# Reading a heme oxygenase surface, one mutation at a time

The target is a biliverdin-producing heme oxygenase from Actinomycetota, possibly one domain of a longer protein. Enzymes of this family break heme down into biliverdin, iron and carbon monoxide.

Target sequence: MTTTEAVETPLALSEQIRQATWGDHGDAEKATYMDDLLAGKLNLAQYSVLKEQLWFVYNEIEEAANRFADDSAAQPFASVDWMSKLRRLPSLERDLDFMNPGWRGTIEPTPETQAYVARLREKASDWAPGWVAHHYTRYMGDLSGGQMIARLAWKLYDISPERGAEFYHFADIESPKAFREDYRDALDALPLDEEERLAMVAEVKAAYRLNTDMLANLNAYLPR

The binder is a minibinder of 88 residues, built mostly from helices joined by loops.

Starting binder sequence: MVDPDDFSEEEQVEALRQAYFNGFSHPRFLDEVDPSDDEDWERLLEAALEFYVEYLRLGGNLDEYERMSLEERAEENRRLLREAKRRR

Predicted complex (target, then binder):
């Protein structure tokens, strides 16, 4: 035993991800769209635009889940139990029915959303650690900072889980905080060697960048 | 200790927005607090208002601040933060 640091176990995957992405959290918050959203400056059609783009992203992630159902490197993330609690697409679609009736015939992905979808098809369609990296980036954000966004949006836009804001409401998760703890434990139990861990962490950083790019350009597509 | 009832709804929302951009949405902070829980949300609001009161202690003028647009408030917050750094 040489030093106090020398007695610690290797860094857990969940902590490795958090350290590697520390600086990436703030980049999305710099988007003008997010500032306007949290300032109450959007109208409902403009608020809807983010949810419309997210539909393409969640569609890819959630469509892929069944392909990982028997993959030990995607458990418990791909399990029926977890996906039934986490799946956002049904709630998102009901929100869009409220905010932008006819949305299925009118929404289109921005170039940045197209790049995000393309990356998901490349890294999250048949590679379990890649899929888990994108799963983490979306759902852990929704269960953390997303919960604060929800509370503010309810006050600012006169919306609620029944009326345009179901996306942030996880009806089958009693405690988002407790679920996030279980999520981190599941990450730490993944059977990944060092090279696979580094590749997964790099894909989480890529997912953060894709999200930041999508948000940073969103104001160019807002309806009047 | 601040009392949220001493603040208007508009002031409470602005304090929460400022807190969001100044670390209250960070994963490490949210390990300790669950915004979906009503009790934790009230603690978040109290903490956000404490943060807002620090602005006043740095020499902000609340009456002028309440008349500012949100953009003007953000610039004023940045000005006062720069001033606080000089005092250290």

Every structure and every binding effect described here was computed, not measured, so whether any of these designs really binds is unknown.

The site on the target is formed almost entirely by helices. One part is greasy: the target's Trp22, Leu38, Met148, Ile149, Leu152 and Leu156. Around it sit charged residues, with Glu29 and Asp35 carrying negative charge and Arg18, Arg151, Lys155, Lys177 and Arg180 carrying positive charge.

In the starting model, the binder's first helix lies across much of this surface. Its Val13, Leu16, Tyr20 and Phe21 cover nonpolar ground, while Arg17 forms a salt bridge with the target's Asp35. A long loop follows, running from Phe24 to Ser36 along the target's Trp22, Ser144 and Arg180. The second helix adds Asp38, paired with the target's Arg151, and Trp41, which rests on Met148.

Each variant below was compared with the reference, meaning the best design so far.

## L30I

The L30I variant's predicted affinity probably sank below the reference. Leu30 sits in the binder's long loop, where its side chain touched the target's Ser144 and its backbone hydrogen-bonded to Arg180. Isoleucine kept both contacts in the model, so they do not explain the loss. The reference stayed as it was.

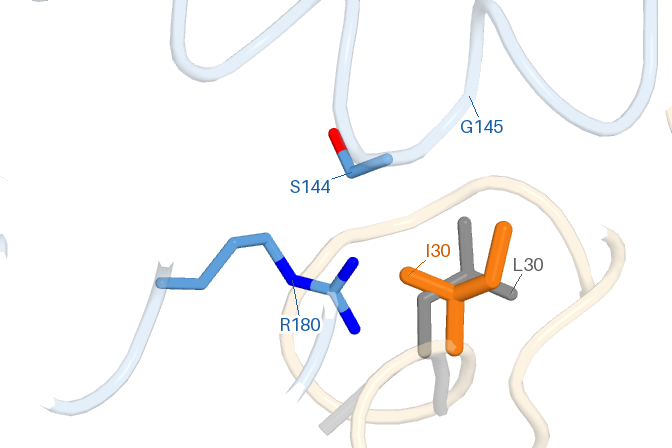
Close-up of L30I near the target's Ser144, Gly145 and Arg180, with the old side chain in gray, the new one in orange and the target's residues in blue. In every panel, a dashed line is a polar contact in that particular model; the text goes by what most predictions agree on, which may be fewer bonds.

## D34Q

Scoring D34Q suggested much poorer predicted binding to the target. Asp34, also in the long loop, lay against the target's Lys177, a pairing of opposite charges. Glutamine is similar in shape but neutral, and losing that attraction may have contributed. The variant's pose was too uncertain to read new contacts from, and the mutation was dropped.

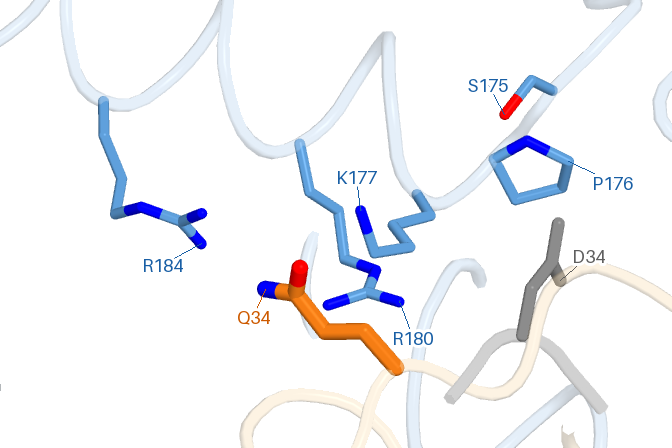
Close-up of D34Q, laid onto the earlier design's pose, near the target's Ser175, Pro176, Lys177, Arg180 and Arg184.

## V13R with F24L

Scoring of V13R with F24L against the target placed the pair below the reference, as a prediction. Val13, on the first helix, had rested on the target's Leu156; arginine still reached it and touched Gly40 too. Phe24, at the start of the loop, had covered the target's Met148, and the smaller leucine held no steady contact there. That lost nonpolar contact may be part of the reason, but the two mutations were not separated. Neither was kept.

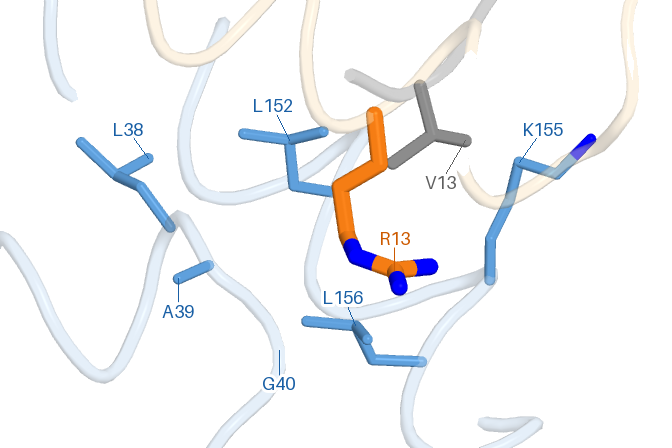
Close-up of V13R near the target's Leu38, Ala39, Gly40, Leu152, Lys155 and Leu156.

## R28W

The likely effect of R28W was that predicted binding got stronger. Arg28, in the long loop, had leaned on the target's Trp22. Tryptophan kept that contact and added one with Arg18, while the backbone of the binder's Val33 gained a hydrogen bond to Arg180. A broad aromatic side chain plausibly suits the target's own tryptophan better than a charged one. R28W was carried forward into the reference.

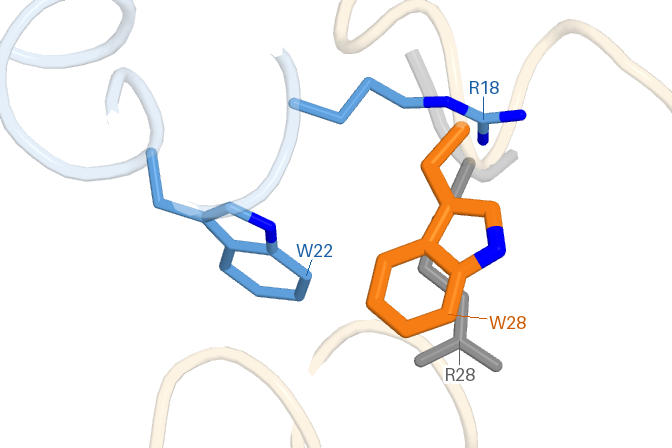
Close-up of R28W near the target's Arg18 and Trp22.

## Y20S with D37Y

On the matter of Y20S with D37Y, predicted binding suffered badly. Tyr20, in the middle of the first helix, had covered the target's Glu29, Leu38, Met148 and Ile149. Serine is far too small to fill that space, which probably hurt. Asp37, at the end of the loop, had made only a marginal contact with Arg151, and tyrosine's effect there cannot be isolated. The model settled on no dependable pose, so the reference was unchanged.

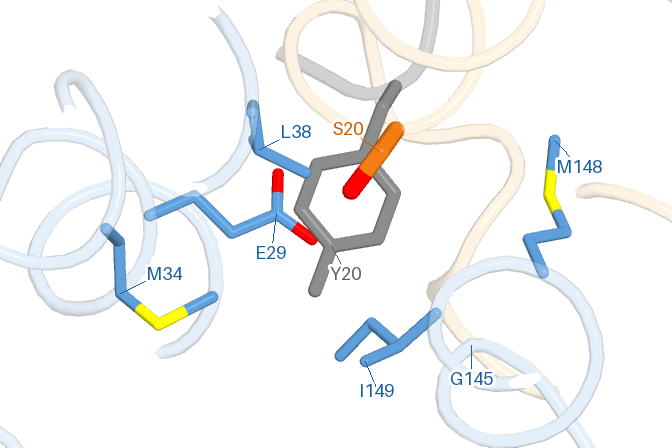
Close-up of Y20S near the target's Glu29, Met34, Leu38, Gly145, Met148 and Ile149.

## N61D with L70F

The affinity of the N61D and L70F variant probably stayed level with the reference, by prediction. Asn61, in a loop, touched nothing on the target before or after the change. Leu70, on the fourth helix, lay on the target's Trp22; phenylalanine did the same and also met Gly23. Elsewhere, Val13 regained Leu156, but Asp31 lost its salt bridge with Arg18 and the Val33 backbone lost its bond to Arg180. These gains and losses may roughly cancel. The pair was not adopted.

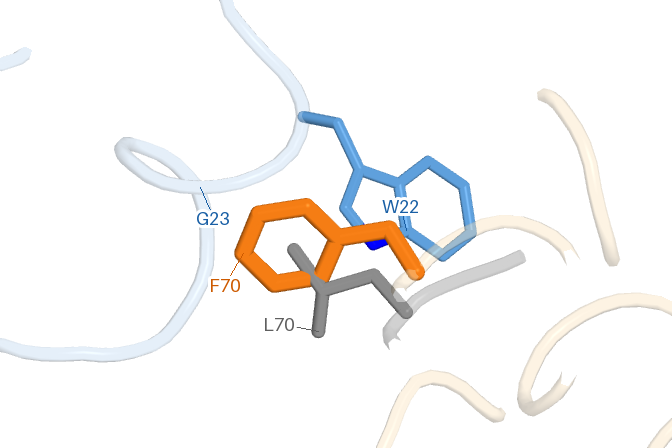
Close-up of L70F near the target's Trp22 and Gly23.

## F24M with D34R

Scoring F24M with D34R suggested much poorer predicted binding to the target. Phe24 had rested on the target's Met148, and Asp34 on Lys177. In the variant, the binder took up a different pose, with Met24 against Gly141 and Arg34 holding no steady contact. Arginine near Lys177 would set like charges close together, which may have helped push the binder away. The two effects remain tangled, and both mutations were left out.

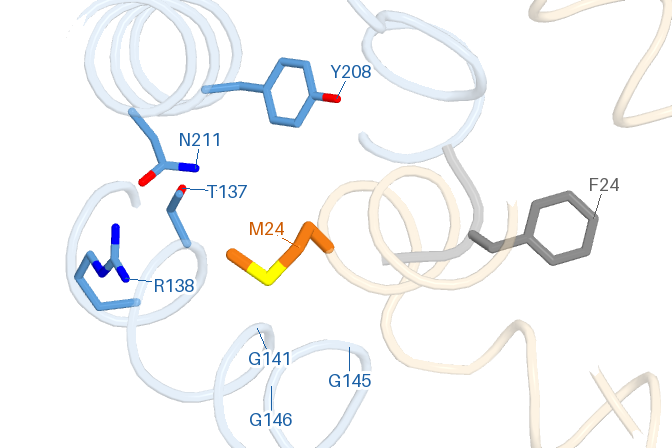
Close-up of F24M, with the old binder laid onto the new pose, near the target's Thr137, Arg138, Gly141, Gly145, Gly146, Tyr208 and Asn211.

## P4A

Scoring of P4A against the target placed it far below the reference, again as a prediction. Pro4 lies in the loop before the first helix and touched no target residue, and neither did alanine. The losses were elsewhere: Phe21 left the target's Met34, Leu70 left Trp22, and the Val33 backbone lost its bond to Arg180. Proline is more rigid than alanine, so the change may have acted through the binder's own shape. Pro4 stayed.

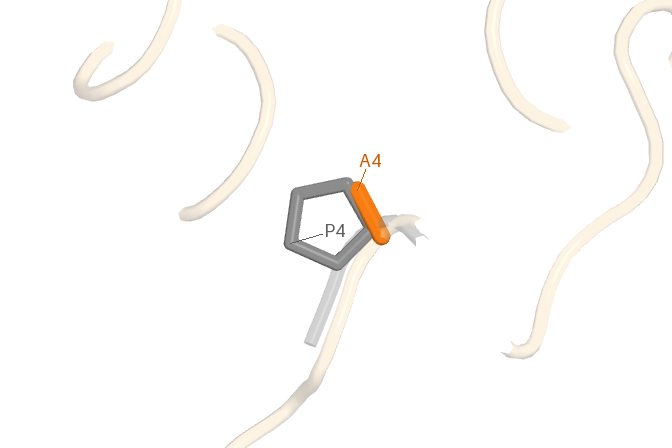
Close-up of P4A, with no target residue close enough to be drawn.

## S69T

The likely effect of S69T was that predicted binding got weaker. Ser69 sits in the loop just before the fourth helix, next to Leu70 in sequence. Neither serine nor threonine made a steady contact with the target, so the contacts give no reason for the drop. The serine was retained.

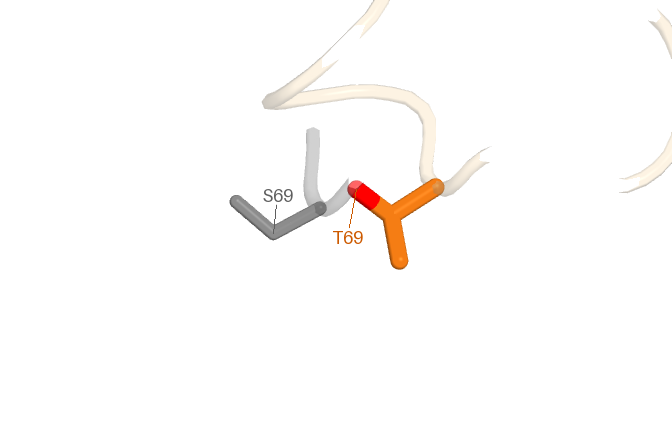
Close-up of S69T, with the old binder laid onto the new pose and no target residue close enough to be drawn.

## L56D

On the matter of L56D, predicted binding suffered. Leu56 is on the second helix, out of steady reach of the target, and aspartate was no closer. Swapping a nonpolar side chain for a charged one may have disturbed the binder itself, though the contacts do not show it. The reference kept its leucine.

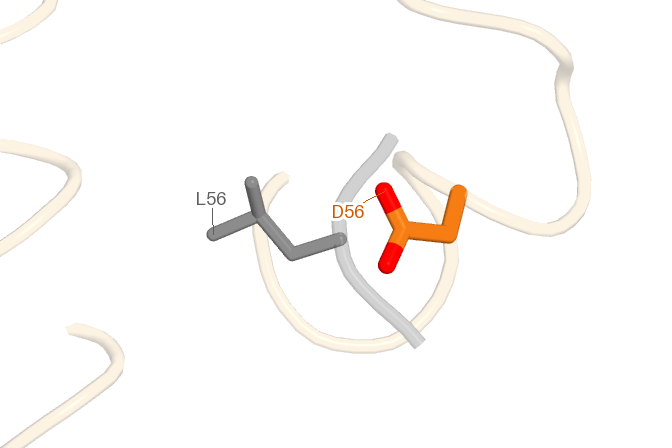
Close-up of L56D, with no target residue close enough to be drawn.

## L62F

The L62F variant's predicted affinity probably sank below the reference. Leu62, on the short third helix, also had no steady contact with the target, and phenylalanine gained none. The larger ring may have fitted poorly within the binder, but that is a guess the contacts cannot test. This mutation was set aside.

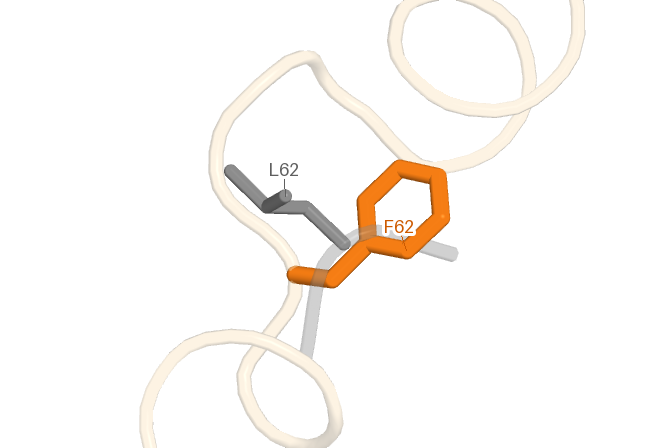
Close-up of L62F, with no target residue close enough to be drawn.

## L58A with L70F

Scoring L58A with L70F suggested better predicted binding to the target. Leu58, in the loop after the second helix, touched no target residue, and nor did alanine. Phe70 took over leucine's place on the target's Trp22, where an aromatic ring is a natural partner. Val13 gained a contact with Lys155, while the Val33 backbone lost its bond to Arg180 and Ser36 lost Gln147. L70F had left binding level when paired with N61D, so the gain cannot be assigned to it alone. Both mutations joined the reference.

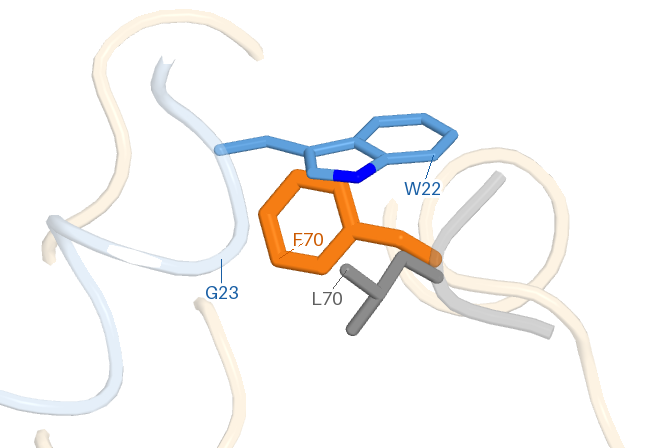
Close-up of L70F, made together with L58A, near the target's Trp22 and Gly23.

## F21L with L30P

Scoring of F21L with L30P against the target placed the pair far below the reference, by prediction. Phe21, on the first helix, had spread over the target's Glu29, Lys30, Met34, Asp35 and Leu38; the smaller leucine only grazed Glu29 and Asp35. Pro30 lost both the contact with Ser144 and the backbone bond to Arg180. Losing so much contact at two places plausibly accounts for the fall, though not for each mutation's share. The reference was unchanged.

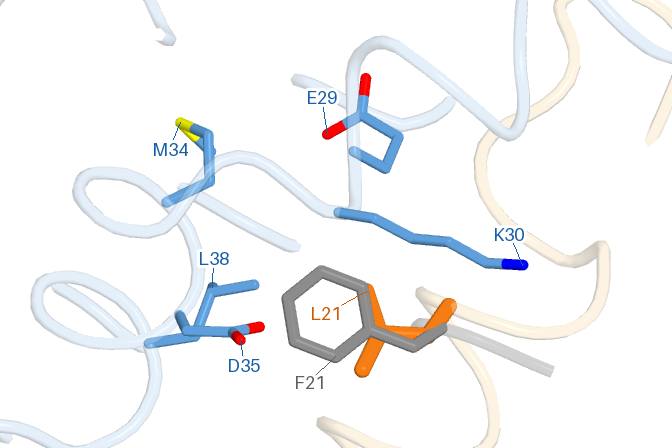
Close-up of F21L near the target's Glu29, Lys30, Met34, Asp35 and Leu38.

## S69T on the newer reference

The likely effect of S69T here was that predicted binding got neither stronger nor weaker. The same mutation had lowered predicted binding before L58A and L70F were in place. Residue 69 still touched nothing on the target, so the contacts do not explain the difference. Serine was kept.

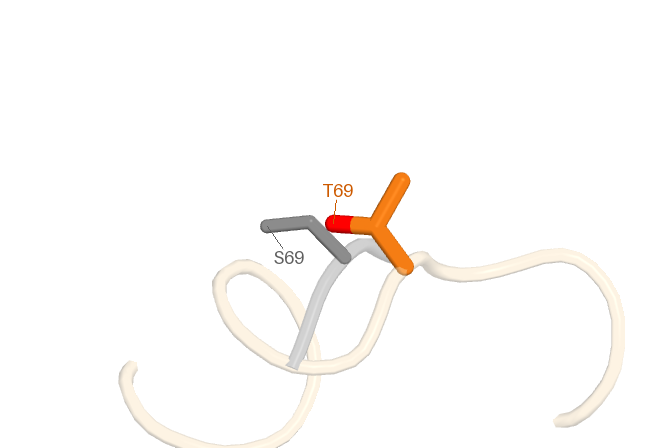
Close-up of S69T in the newer reference, with no target residue close enough to be drawn.

## R43I with R78Y

On the matter of R43I with R78Y, predicted binding improved. Arg43, on the second helix, and Arg78, on the fourth, had no steady contact with the target, and their replacements had none either. Around them, Pro27 gained Met140, Phe29 gained Trp22 and the Val33 backbone regained Arg180. Against that, Tyr20 lost Glu29, Asp31 lost its salt bridge with Arg184, and the Ser36 backbone lost Arg151. Such a mixed exchange does not clearly explain the gain. Both mutations were carried forward.

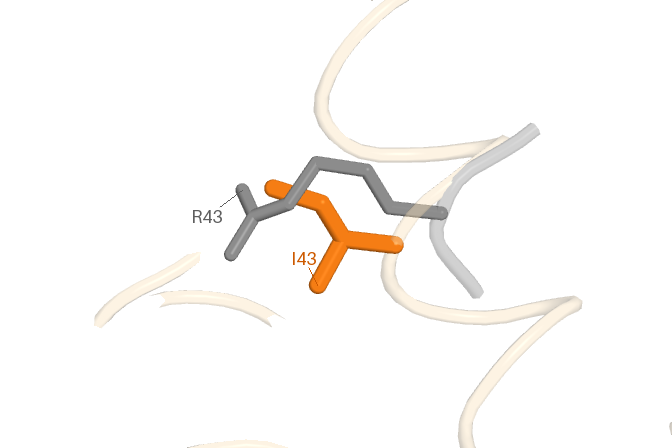
Close-up of R43I, with no target residue close enough to be drawn.

## F21E with E71M

The affinity of the F21E and E71M variant probably sank below the reference, as predicted. Phe21 had covered the target's Glu29, Met34, Asp35 and Leu38. Glutamate touched only Glu29 and sat close to Asp35, so repulsion between like charges is a likely cost. On the fourth helix, Met71 stayed on the target's Trp22 as Glu71 had. The pair was not adopted, and E71M's own effect is unknown.

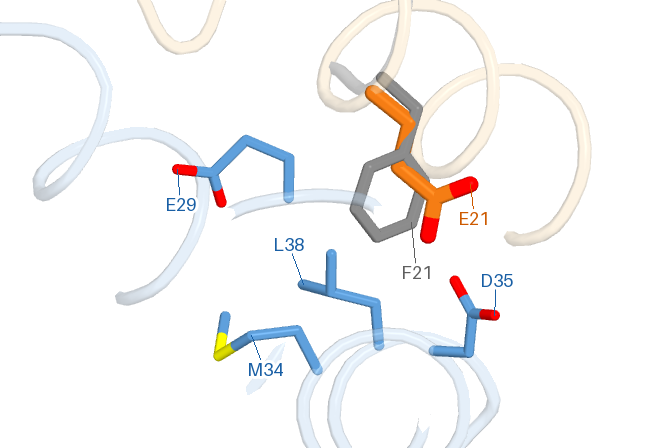
Close-up of F21E near the target's Glu29, Met34, Asp35 and Leu38.

## The best design

The best design overall carries R28W, L58A, L70F, R43I and R78Y, and is predicted to bind far better than the starting one.

Final binder sequence: MVDPDDFSEEEQVEALRQAYFNGFSHPWFLDEVDPSDDEDWEILLEAALEFYVEYLRAGGNLDEYERMSFEERAEENYRLLREAKRRR

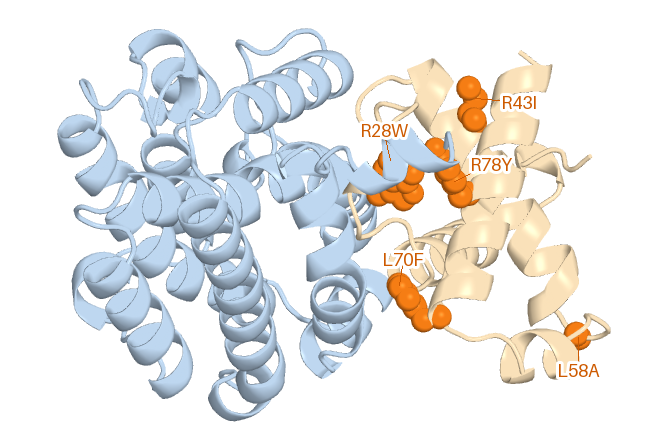
The whole final complex, with the target in pale blue, the binder in pale orange and the side chains that differ from the start shown as orange spheres.

## What this target wants from a binder

The predictions favor a large aromatic face on the first helix. Position 21 did poorly as leucine and as glutamate, each time with a partner mutation, which points to a big, uncharged ring beside the target's Met34 and Leu38. Tyr20 fills the neighboring space over Leu38, Met148 and Ile149, and a small polar serine looks like a poor substitute.

The target's Trp22 appears to welcome nonpolar and aromatic company. Tryptophan at position 28 is the clearest case, since it was tested alone, though in the final model it rests on Arg18 rather than Trp22. Phenylalanine at position 70 fits the same picture with less certainty. Phe24 seems worth keeping over Met148, as both smaller and more flexible replacements came with losses, but never alone.

Charge should complement the target. Asp34 suits the positive stretch around Lys177, and neither glutamine nor arginine served there, although arginine was tried only alongside F24M. Arg17 with the target's Asp35, and Asp38 with Arg151, follow the same logic but were never tested. Leucine at position 30 is favored over isoleucine, for reasons the contacts leave open.

Finally, residues far from the target still matter. Pro4, Leu56 and Leu62 are best left alone on this evidence, while changes at 43, 58 and 78 came with gains that cannot be credited to any one of them.